# A nanobody against an ABM domain protein

The target is an ABM domain-containing protein from Pseudomonadota, possibly one domain of a longer chain.

Target sequence: MAVTEIVRLRPAEGVDEETFLAASEVFEQDYVRHRQGFIRRTLLRGDDGDWAVIVDWATITDAEASMAAFPTDAASAPFKAVLDPATFEMKRYVVERIFEPS

Starting nanobody: QVQLVESGGGLVQAGGSLRLSCAASGYIFRIFMTGWYRQAPGKERELVAGIVRSSGRTYYADSVKGRFTISRDNAKNTVYLQMNSLKPEDTAVYYCAAEDQYNPFTEYWGQGTQVTVSS

The two are predicted to dock like this:
């Protein structure tokens, strides 16, 4: 069953938007897009310095495998360096329904 | 908070076996994956084996595949590492660590237990 991960996070102190966006793009290119079952990653900017990431996976197994590999994979380090890790919060949801425009 | 306590280390001859235990207490619901890491003198700490708490899915380093088995007993909140066919190069301090379910940058670590394999 498809799953969606929703992450809330903030950039690290002193990191500007351009630097944060560039690091997020490198992380997608070097880590996320190579993961089995990866469907889509959406980076969202809030009004008050909050950001969110939505990641869609083909299966819960694929999402869990990515999370299990994350702490030891060198490709994760540049993104970790630009975010405040204390603000990082991820929740995973099973996709129940998708509604498309008719 | 999550606390992890290792046990089962010791001295063993090459070809022998040991079983490590990692007992978890505290906020168990926060544990996504529990793993065993090892660090030999002068080397970097490396992941040896891991098990996802909810699904039981396991992961192994290539160097230990076929020799080591990670398992869990969720009723006891304990993870085990069965180490068979031990070699001198398996000598290290073995650490139990857990990755947080909501934040992969948060890890909980045990104190470590020494495993020494004599030739």
């Amino acid at each position: 069953m498809a799953v969606t991960e929703i992450v809330r996070l903030r950039p690290a102190e002193g990191v500007d938007e351009e630097t944060f966006l560039a690091a997020s793009e490198v992380f997608e290119q070097d880590y996320v897009r190579h993961r089995q079952g990866f469907i889509r990653r959406t980076l969202l900017r809030g009004d008050d310095g909050d950001w969110a990431v939505i990641v869609d996976w083909a299966t819960i197994t694929d999402a869990e495998a990515s999370m299990a590999a994350f702490p030891t994979d060198a490709a994760s380090a540049p993104f970790k360096a630009v975010l405040d890790p204390a603000t990082f919060e991820m929740k995973r949801y099973v996709v129940e329904r998708i509604f498309e425009p008719s | 908070q999550v606390q992890l306590v290792e046990s089962g280390g010791g001295l063993v001859q090459a070809g022998g076996s040991l079983r490590l235990s990692c007992a978890a207490s505290g906020y168990i619901f926060r544990i996504f994956m529990t793993g065993w890491y090892r660090q030999a003198p002068g080397k970097e700490r490396e992941l040896v084996a891991g098990i996802v708490r909810s699904s039981g899915r396991t992961y192994y380093a290539d160097s230990v595949k076929g020799r080591f088995t990670i398992s869990r007993d969720n009723a006891k909140n304990t993870v085990y590492l069965q180490m068979n066919s031990l070699k001198p190069e398996d000598t290290a301090v073995y650490y139990c660590a857990a990755e947080d379910q909501y934040n992969p940058f948060t890890e909980y670590w045990g104190q470590g237990t020494q495993v020494t394999v004599s030739s």

Residues are numbered sequentially along each chain, not by an antibody scheme. Structures and binding changes alike are computed rather than measured, reflecting how a model judges each variant's interface.

The nanobody lies across a helical stretch of the target and a neighboring strand. Its Phe32 and Met33 (CDR1) and Tyr59 (CDR2) gather around target Ala68, while Arg57 hydrogen-bonds to target Thr61. Framework residues Tyr37 and Leu47 rest against target Thr72.

In CDR3, Glu99 meets target Met67 and Pro71, Tyr102 pairs its backbone with that of target Met90, and Asn103 hydrogen-bonds to the backbone of target Pro85 and Phe88. The binder's Pro104 and Phe105 cover a largely hydrophobic patch around target Phe70 and Phe88.

All substitutions are in the binder. Each variant is built on and compared with the reference, the best design so far.

## Ser55→Pro, Tyr102→Phe and Pro104→Gly

Predicted binding is much weaker with these three substitutions, and the model cannot place the binder reliably. Glycine removes the ring that lay against target Phe70 and Phe88 and may loosen CDR3. Proline also constrains CDR2, and position 102 loses a hydroxyl, so the cause is not isolated.

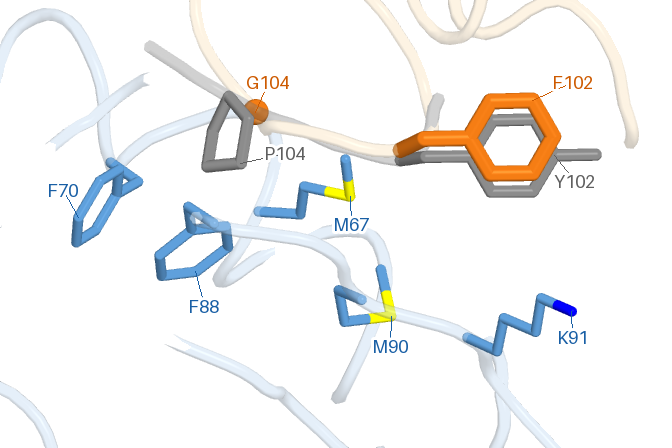
Tyr102→Phe and Pro104→Gly, overlaid on the reference pose near target Phe70, Phe88 and Met90, with old side chains gray, new ones orange and target residues blue. Only one of the repeated predictions is pictured each time, with dashes for its possible hydrogen bonds; the text follows the consensus of the predictions, so the two can differ.

## Glu99→Asp and Pro104→Phe

This pair is predicted to be deleterious, and its binding mode is uncertain. The shorter aspartate may fall short of target Met67 and Pro71, while phenylalanine may be too bulky for proline's place beside target Phe70 and Phe88.

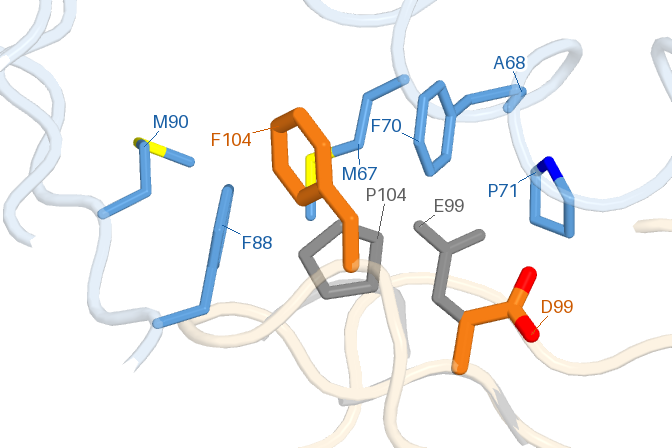
Pro104→Phe and Glu99→Asp with target Met67, Phe70, Pro71 and Phe88.

## Ser55→Asn and Tyr102→Trp

Computed binding goes down sharply, leaving no dependable pose. Ser55 only grazes target Glu64, whereas Tyr102 pairs with the target strand and leans on its Lys91. A bulky indole could disturb that pairing, though the CDR2 change may also contribute.

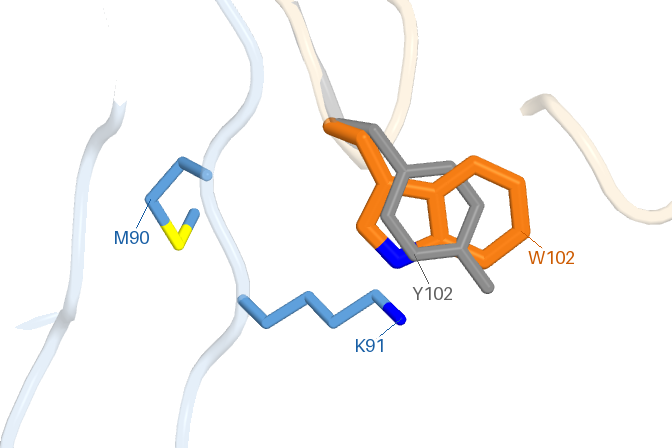
Tyr102→Trp beside target Met90 and Lys91.

## Phe32→Leu and Ser54→Gly

The variant ranks worse. Leu32 still meets target Glu64, Met67 and Ala68, and position 54 remains peripheral. Elsewhere, Tyr59 leaves target Ala68, and Pro104 replaces Glu99 against target Met67. An aromatic ring at 32 may seat the binder better on the helix, but the glycine could matter too.

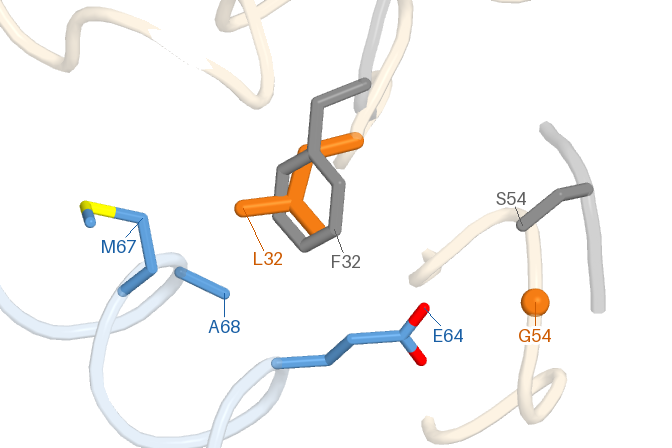
Phe32→Leu and Ser54→Gly with target Glu64, Met67 and Ala68.

## Tyr59→Arg and Tyr102→Gln

Together these are predicted to destabilize the complex severely, and no clear pose emerges. Rings that lay against target Ala68 and Lys91 give way to flexible polar chains, which plausibly cover those surfaces less well.

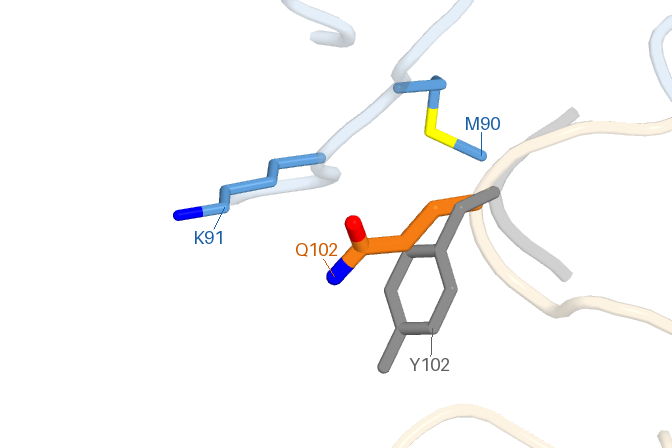
Tyr102→Gln next to target Met90 and Lys91.

## Phe32→Val and Gln101→Leu

This combination ranks far worse, and its placement is unresolved. Valine may be too short to span target Glu64, Met67 and Ala68 as Phe32 does. Gln101 only brushes target Met67 and Met90, and the effect of making it hydrophobic cannot be separated out.

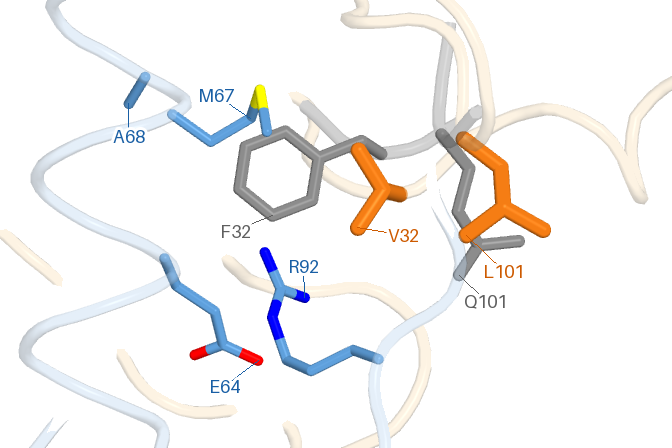
Phe32→Val and Gln101→Leu near target Glu64, Met67 and Ala68.

## Phe32→Trp and Glu99→Ile

The pair is predicted to be roughly neutral, so the reference stays. Trp32 keeps target Glu64 and Met67 but loses Ala68, and Ile99 keeps only target Pro71. In the framework, Tyr37 gains a hydrogen bond to the target's Ala68 backbone and contact with its Pro71, and Arg45 reaches target Thr72. Meanwhile Tyr59 leaves target Ala68 and Asn103 loses its bond to target Phe88. Gains and losses appear to cancel.

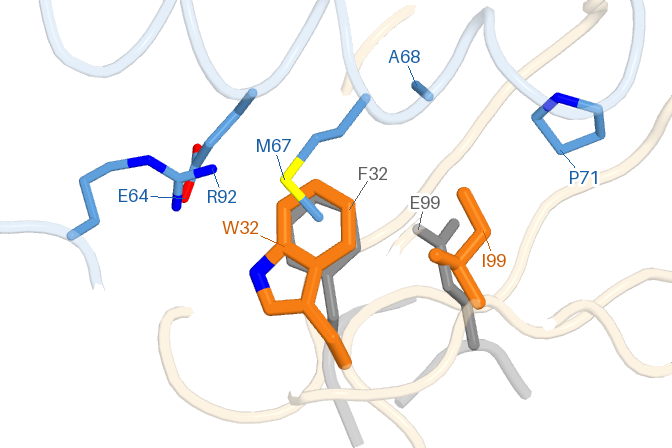
Phe32→Trp and Glu99→Ile with target Glu64, Met67, Ala68 and Pro71.

## Ser54→Glu, Pro104→Ala and Phe105→Leu

Predicted binding is stronger, and this variant becomes the reference. Ala104 retains target Phe70 and Phe88, and Leu105 touches the same target residues as phenylalanine did: Phe70, Lys80, Leu83, Pro85 and Phe88. Glu54 makes no lasting contact. The contacts do not explain the gain, although smaller nonpolar side chains may settle more easily into this patch.

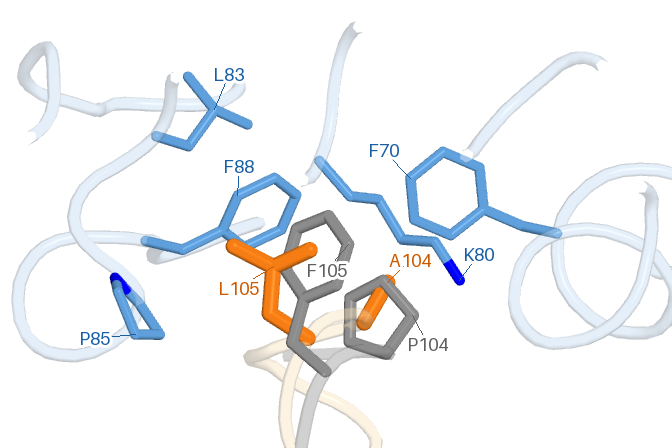
Phe105→Leu and Pro104→Ala with target Phe70, Lys80, Leu83, Pro85 and Phe88.

## Tyr102→His and Leu105→Trp

Computed binding drops steeply with these two. His102 preserves the backbone pairing with target Met90 and adds a hydrogen bond to that backbone. Trp105 keeps leucine's partners, but Ala104 loses target Phe88. The indole may wedge the loop away from the patch, or histidine may be too polar for its site.

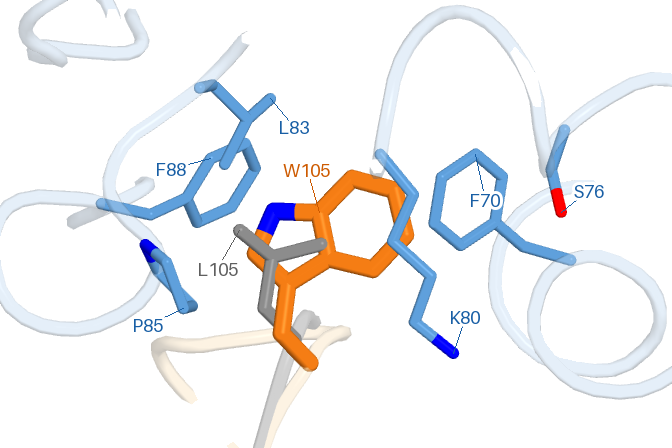
Leu105→Trp among target Phe70, Lys80, Leu83, Pro85 and Phe88.

## Val52→Ile, Gln101→Met and Ala104→Arg

The trio is predicted to be strongly deleterious, and the model settles on no pose. Val52 and Gln101 lie at the fringe of the reference interface. Arginine is the likelier cause, since it brings a long, charged chain to the spot against target Phe70 and Phe88.

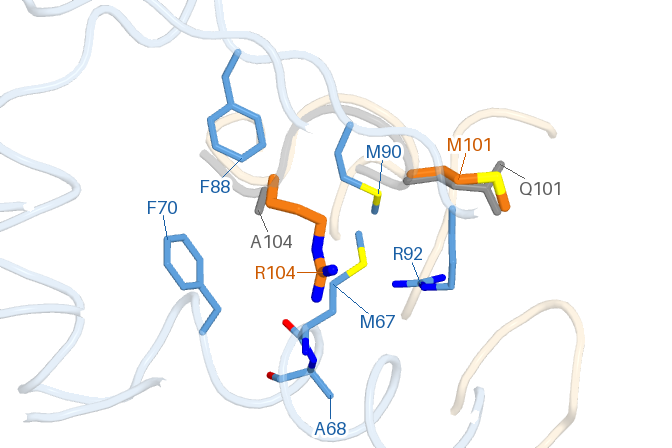
Ala104→Arg and Gln101→Met, overlaid on the reference pose near target Met67, Phe70, Phe88 and Met90.

## Arg57→Met, Asn103→Pro and Leu105→Lys

This variant ranks far worse and cannot be positioned with confidence. Methionine cannot replace Arg57's hydrogen bond to target Thr61, and proline cannot donate Asn103's bonds to the target backbone. Lysine puts a positive charge in the hydrophobic patch, near target Lys80. Any of these could be costly.

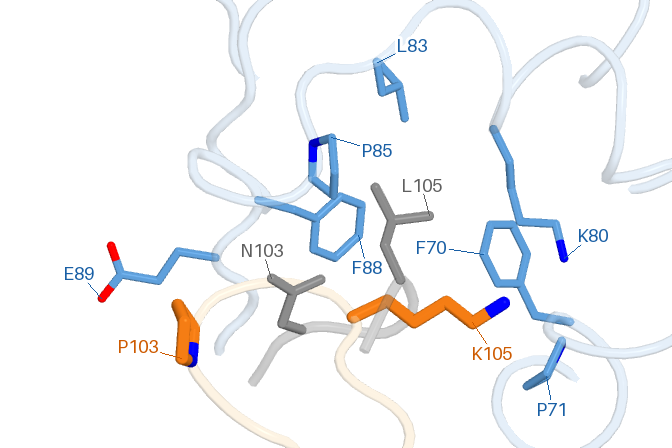
Leu105→Lys and Asn103→Pro, overlaid on the reference pose near target Phe70, Lys80, Pro85 and Phe88.

## Asn103→Arg and Ala104→Ser

Predicted binding is far weaker, again without a reliable pose. Arginine can donate hydrogen bonds but is probably too long to reproduce asparagine's fit to the backbone of target Pro85 and Phe88. Serine adds a hydroxyl to a nonpolar contact.

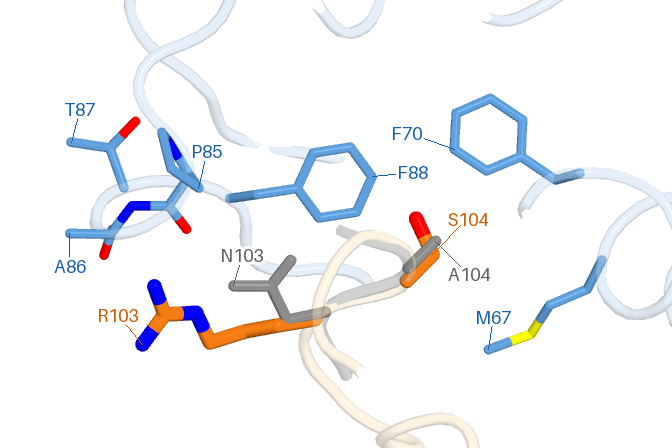
Asn103→Arg and Ala104→Ser, overlaid on the reference pose near target Phe70, Pro85 and Phe88.

## Glu99→Met and Tyr102→Phe

These substitutions are predicted to stabilize the complex, and both are carried forward. Met99 touches target Met67 and Pro71 as glutamate did, plausibly suiting them better without a charge. Phe102 only skims the target strand, with no steady backbone pairing in this model.

The binder also shifts on the helix. Met33 gains target Glu64, and Tyr37 gains target Pro71 and a bond to the Ala68 backbone. Phe32 and Tyr59 leave target Ala68, and Arg57 no longer rests on target Thr61. Phe102's presence here suggests that it was not the main problem when combined with Pro55 and Gly104.

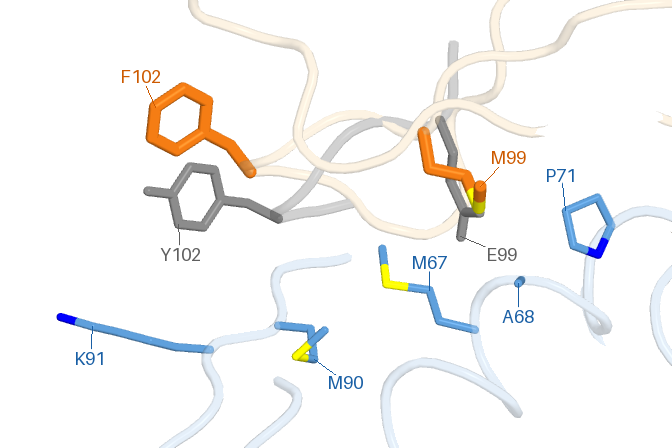
Glu99→Met and Tyr102→Phe with target Met67, Pro71, Met90 and Lys91.

## Tyr59→Glu and Leu105→Met

Computed binding falls a long way. In the reference, Tyr59 lies along target Thr61, Glu64 and Ala65 and hydrogen-bonds to Glu64. Glu59 gives all this up, perhaps repelled by that acidic residue, and the recent gains at Met33 and Tyr37 disappear. Met105 keeps leucine's partners and adds target Pro85, so suspicion falls mainly on position 59.

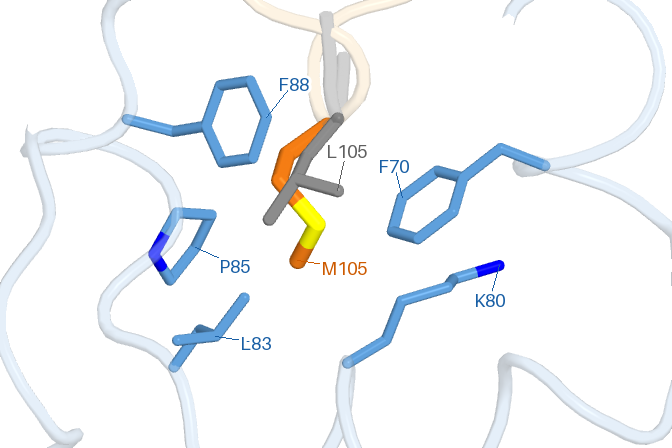
Leu105→Met with target Phe70, Lys80, Leu83, Pro85 and Phe88.

## Ala104→Pro and Leu105→Val

The variant ranks better and becomes the reference. Where Ala104 had come to rest only on target Met90, the restored proline also reaches target Met67 and Phe88. Val105 gives up target Lys80 and Leu83, keeps Phe70 and Phe88, and adds Pro85. The binder's Met33 gains target Met67. Proline and β-branched valine both restrict the backbone, so together they may hold CDR3 in a fitting shape.

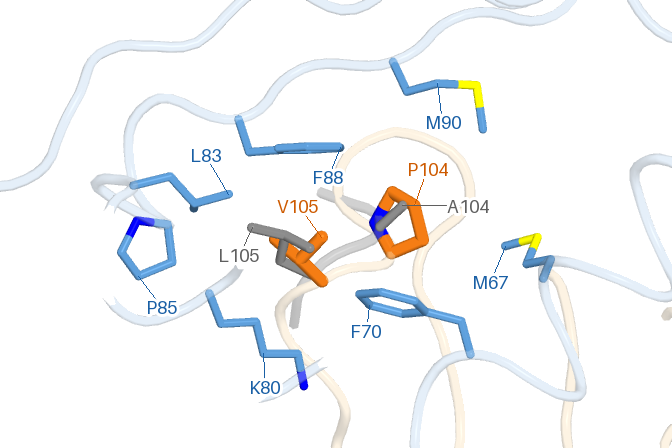
Leu105→Val and Ala104→Pro with target Met67, Phe70, Pro85, Phe88 and Met90.

## Val52→Tyr and Phe102→Asn

This pair is predicted to destabilize the complex greatly, and the pose becomes uncertain. Val52 now sits against target Glu64, where tyrosine may not fit. Phe102 pairs with the target's Met90 backbone in this reference and covers its Lys91, a role that a small polar side chain may support poorly.

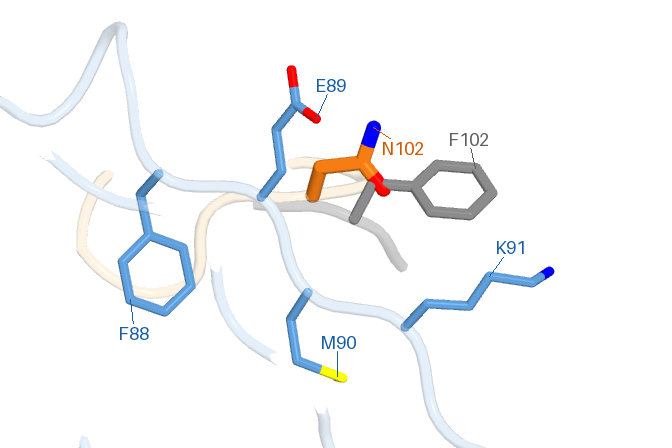
Phe102→Asn beside target Phe88, Glu89, Met90 and Lys91.

## Pro104→Met and Val105→Thr

Predicted binding weakens greatly. Met104 trades target Met90 for Phe70, while Thr105 loses target Phe70 and Pro85 and picks up Lys80. On the helix, Phe32 and Tyr59 regain target Ala68, but Met33 loses Glu64 and Met67, and Tyr37 loses its hydrogen bond. Threonine resembles valine in shape, so its polarity may be at fault, as may the loss of proline's rigidity.

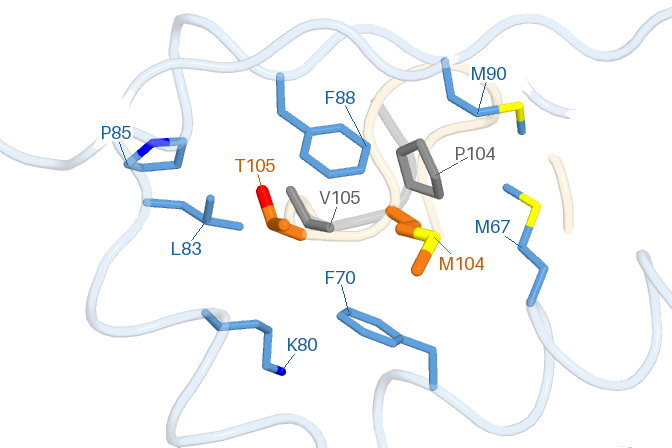
Val105→Thr and Pro104→Met with target Met67, Phe70, Lys80, Phe88 and Met90.

## Phe32→Tyr, Arg57→Ser and Phe102→Val

Computed binding is about unchanged, and the reference is retained. Tyr32 keeps its packing and adds hydrogen bonds to target Glu64 and Arg92. Ser57 forfeits arginine's contact with target Ile60 and salt bridge to Glu64, and Asn103 loses its bond to target Phe88. These effects may offset each other. Val102 exchanges target Lys91 for Glu89 but preserves the backbone pairing, which evidently needs no aromatic ring.

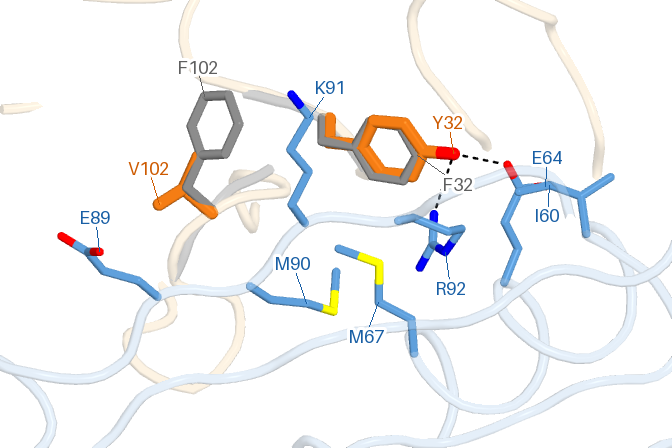
Phe32→Tyr and Phe102→Val with target Glu64, Met67, Glu89, Met90 and Arg92.

## Asn103→Ala and Pro104→Glu

The two are predicted to be highly deleterious. Ala103 loses the hydrogen bonds to the backbone of target Pro85 and Phe88. Glu104 keeps target Met67 but loses Phe88 and Met90, consistent with a charge being unwelcome on this nonpolar surface.

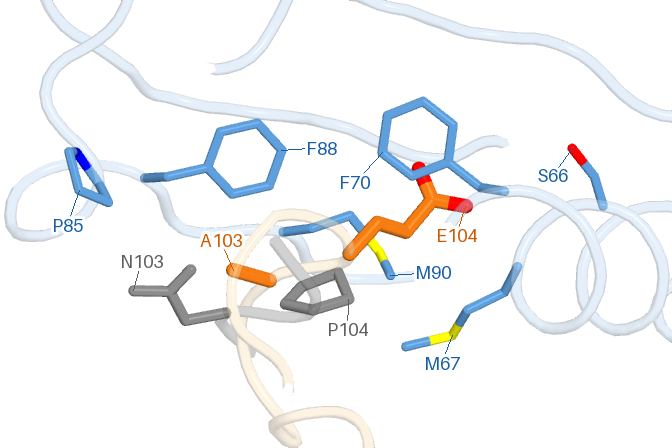
Pro104→Glu and Asn103→Ala with target Met67, Pro85, Phe88 and Met90.

## What the target wants from a binder

The best design is the Ala104→Pro, Leu105→Val variant, which ranks far better than the start and has a confidently predicted interface. Its net substitutions are Ser54→Glu, Glu99→Met, Tyr102→Phe and Phe105→Val.

Final nanobody: QVQLVESGGGLVQAGGSLRLSCAASGYIFRIFMTGWYRQAPGKERELVAGIVRESGRTYYADSVKGRFTISRDNAKNTVYLQMNSLKPEDTAVYYCAAMDQFNPVTEYWGQGTQVTVSS

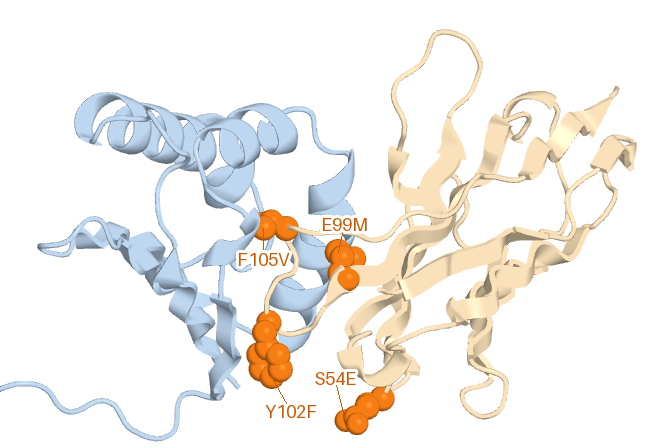
The final complex, with the target pale blue, the binder pale orange and side chains that differ from the start as orange spheres.

Because substitutions always came in groups, preferences at single positions are inferences. In CDR3, the predictions favor compact, nonpolar residues against target Phe70, Phe88 and Met90: proline or alanine at 104, and valine or leucine at 105. They favor keeping Asn103 to bond with the target backbone, phenylalanine at 102 (with tyrosine or valine tolerated) for pairing with the strand, and methionine at 99 against target Met67 and Pro71.

Along the helix, they favor an aromatic residue at 32 and keeping Tyr59 beside target Glu64. Arg57 forms a salt bridge there but appears replaceable when other changes compensate. The binder's Met33, Tyr37, Arg45, Leu47, Glu107 and Trp109 complete the interface but were not varied.

The predictions argue against charged, polar or oversized side chains at 104 and 105, tryptophan or small polar residues at 102, a charge at 59, and any replacement of Asn103 tried here.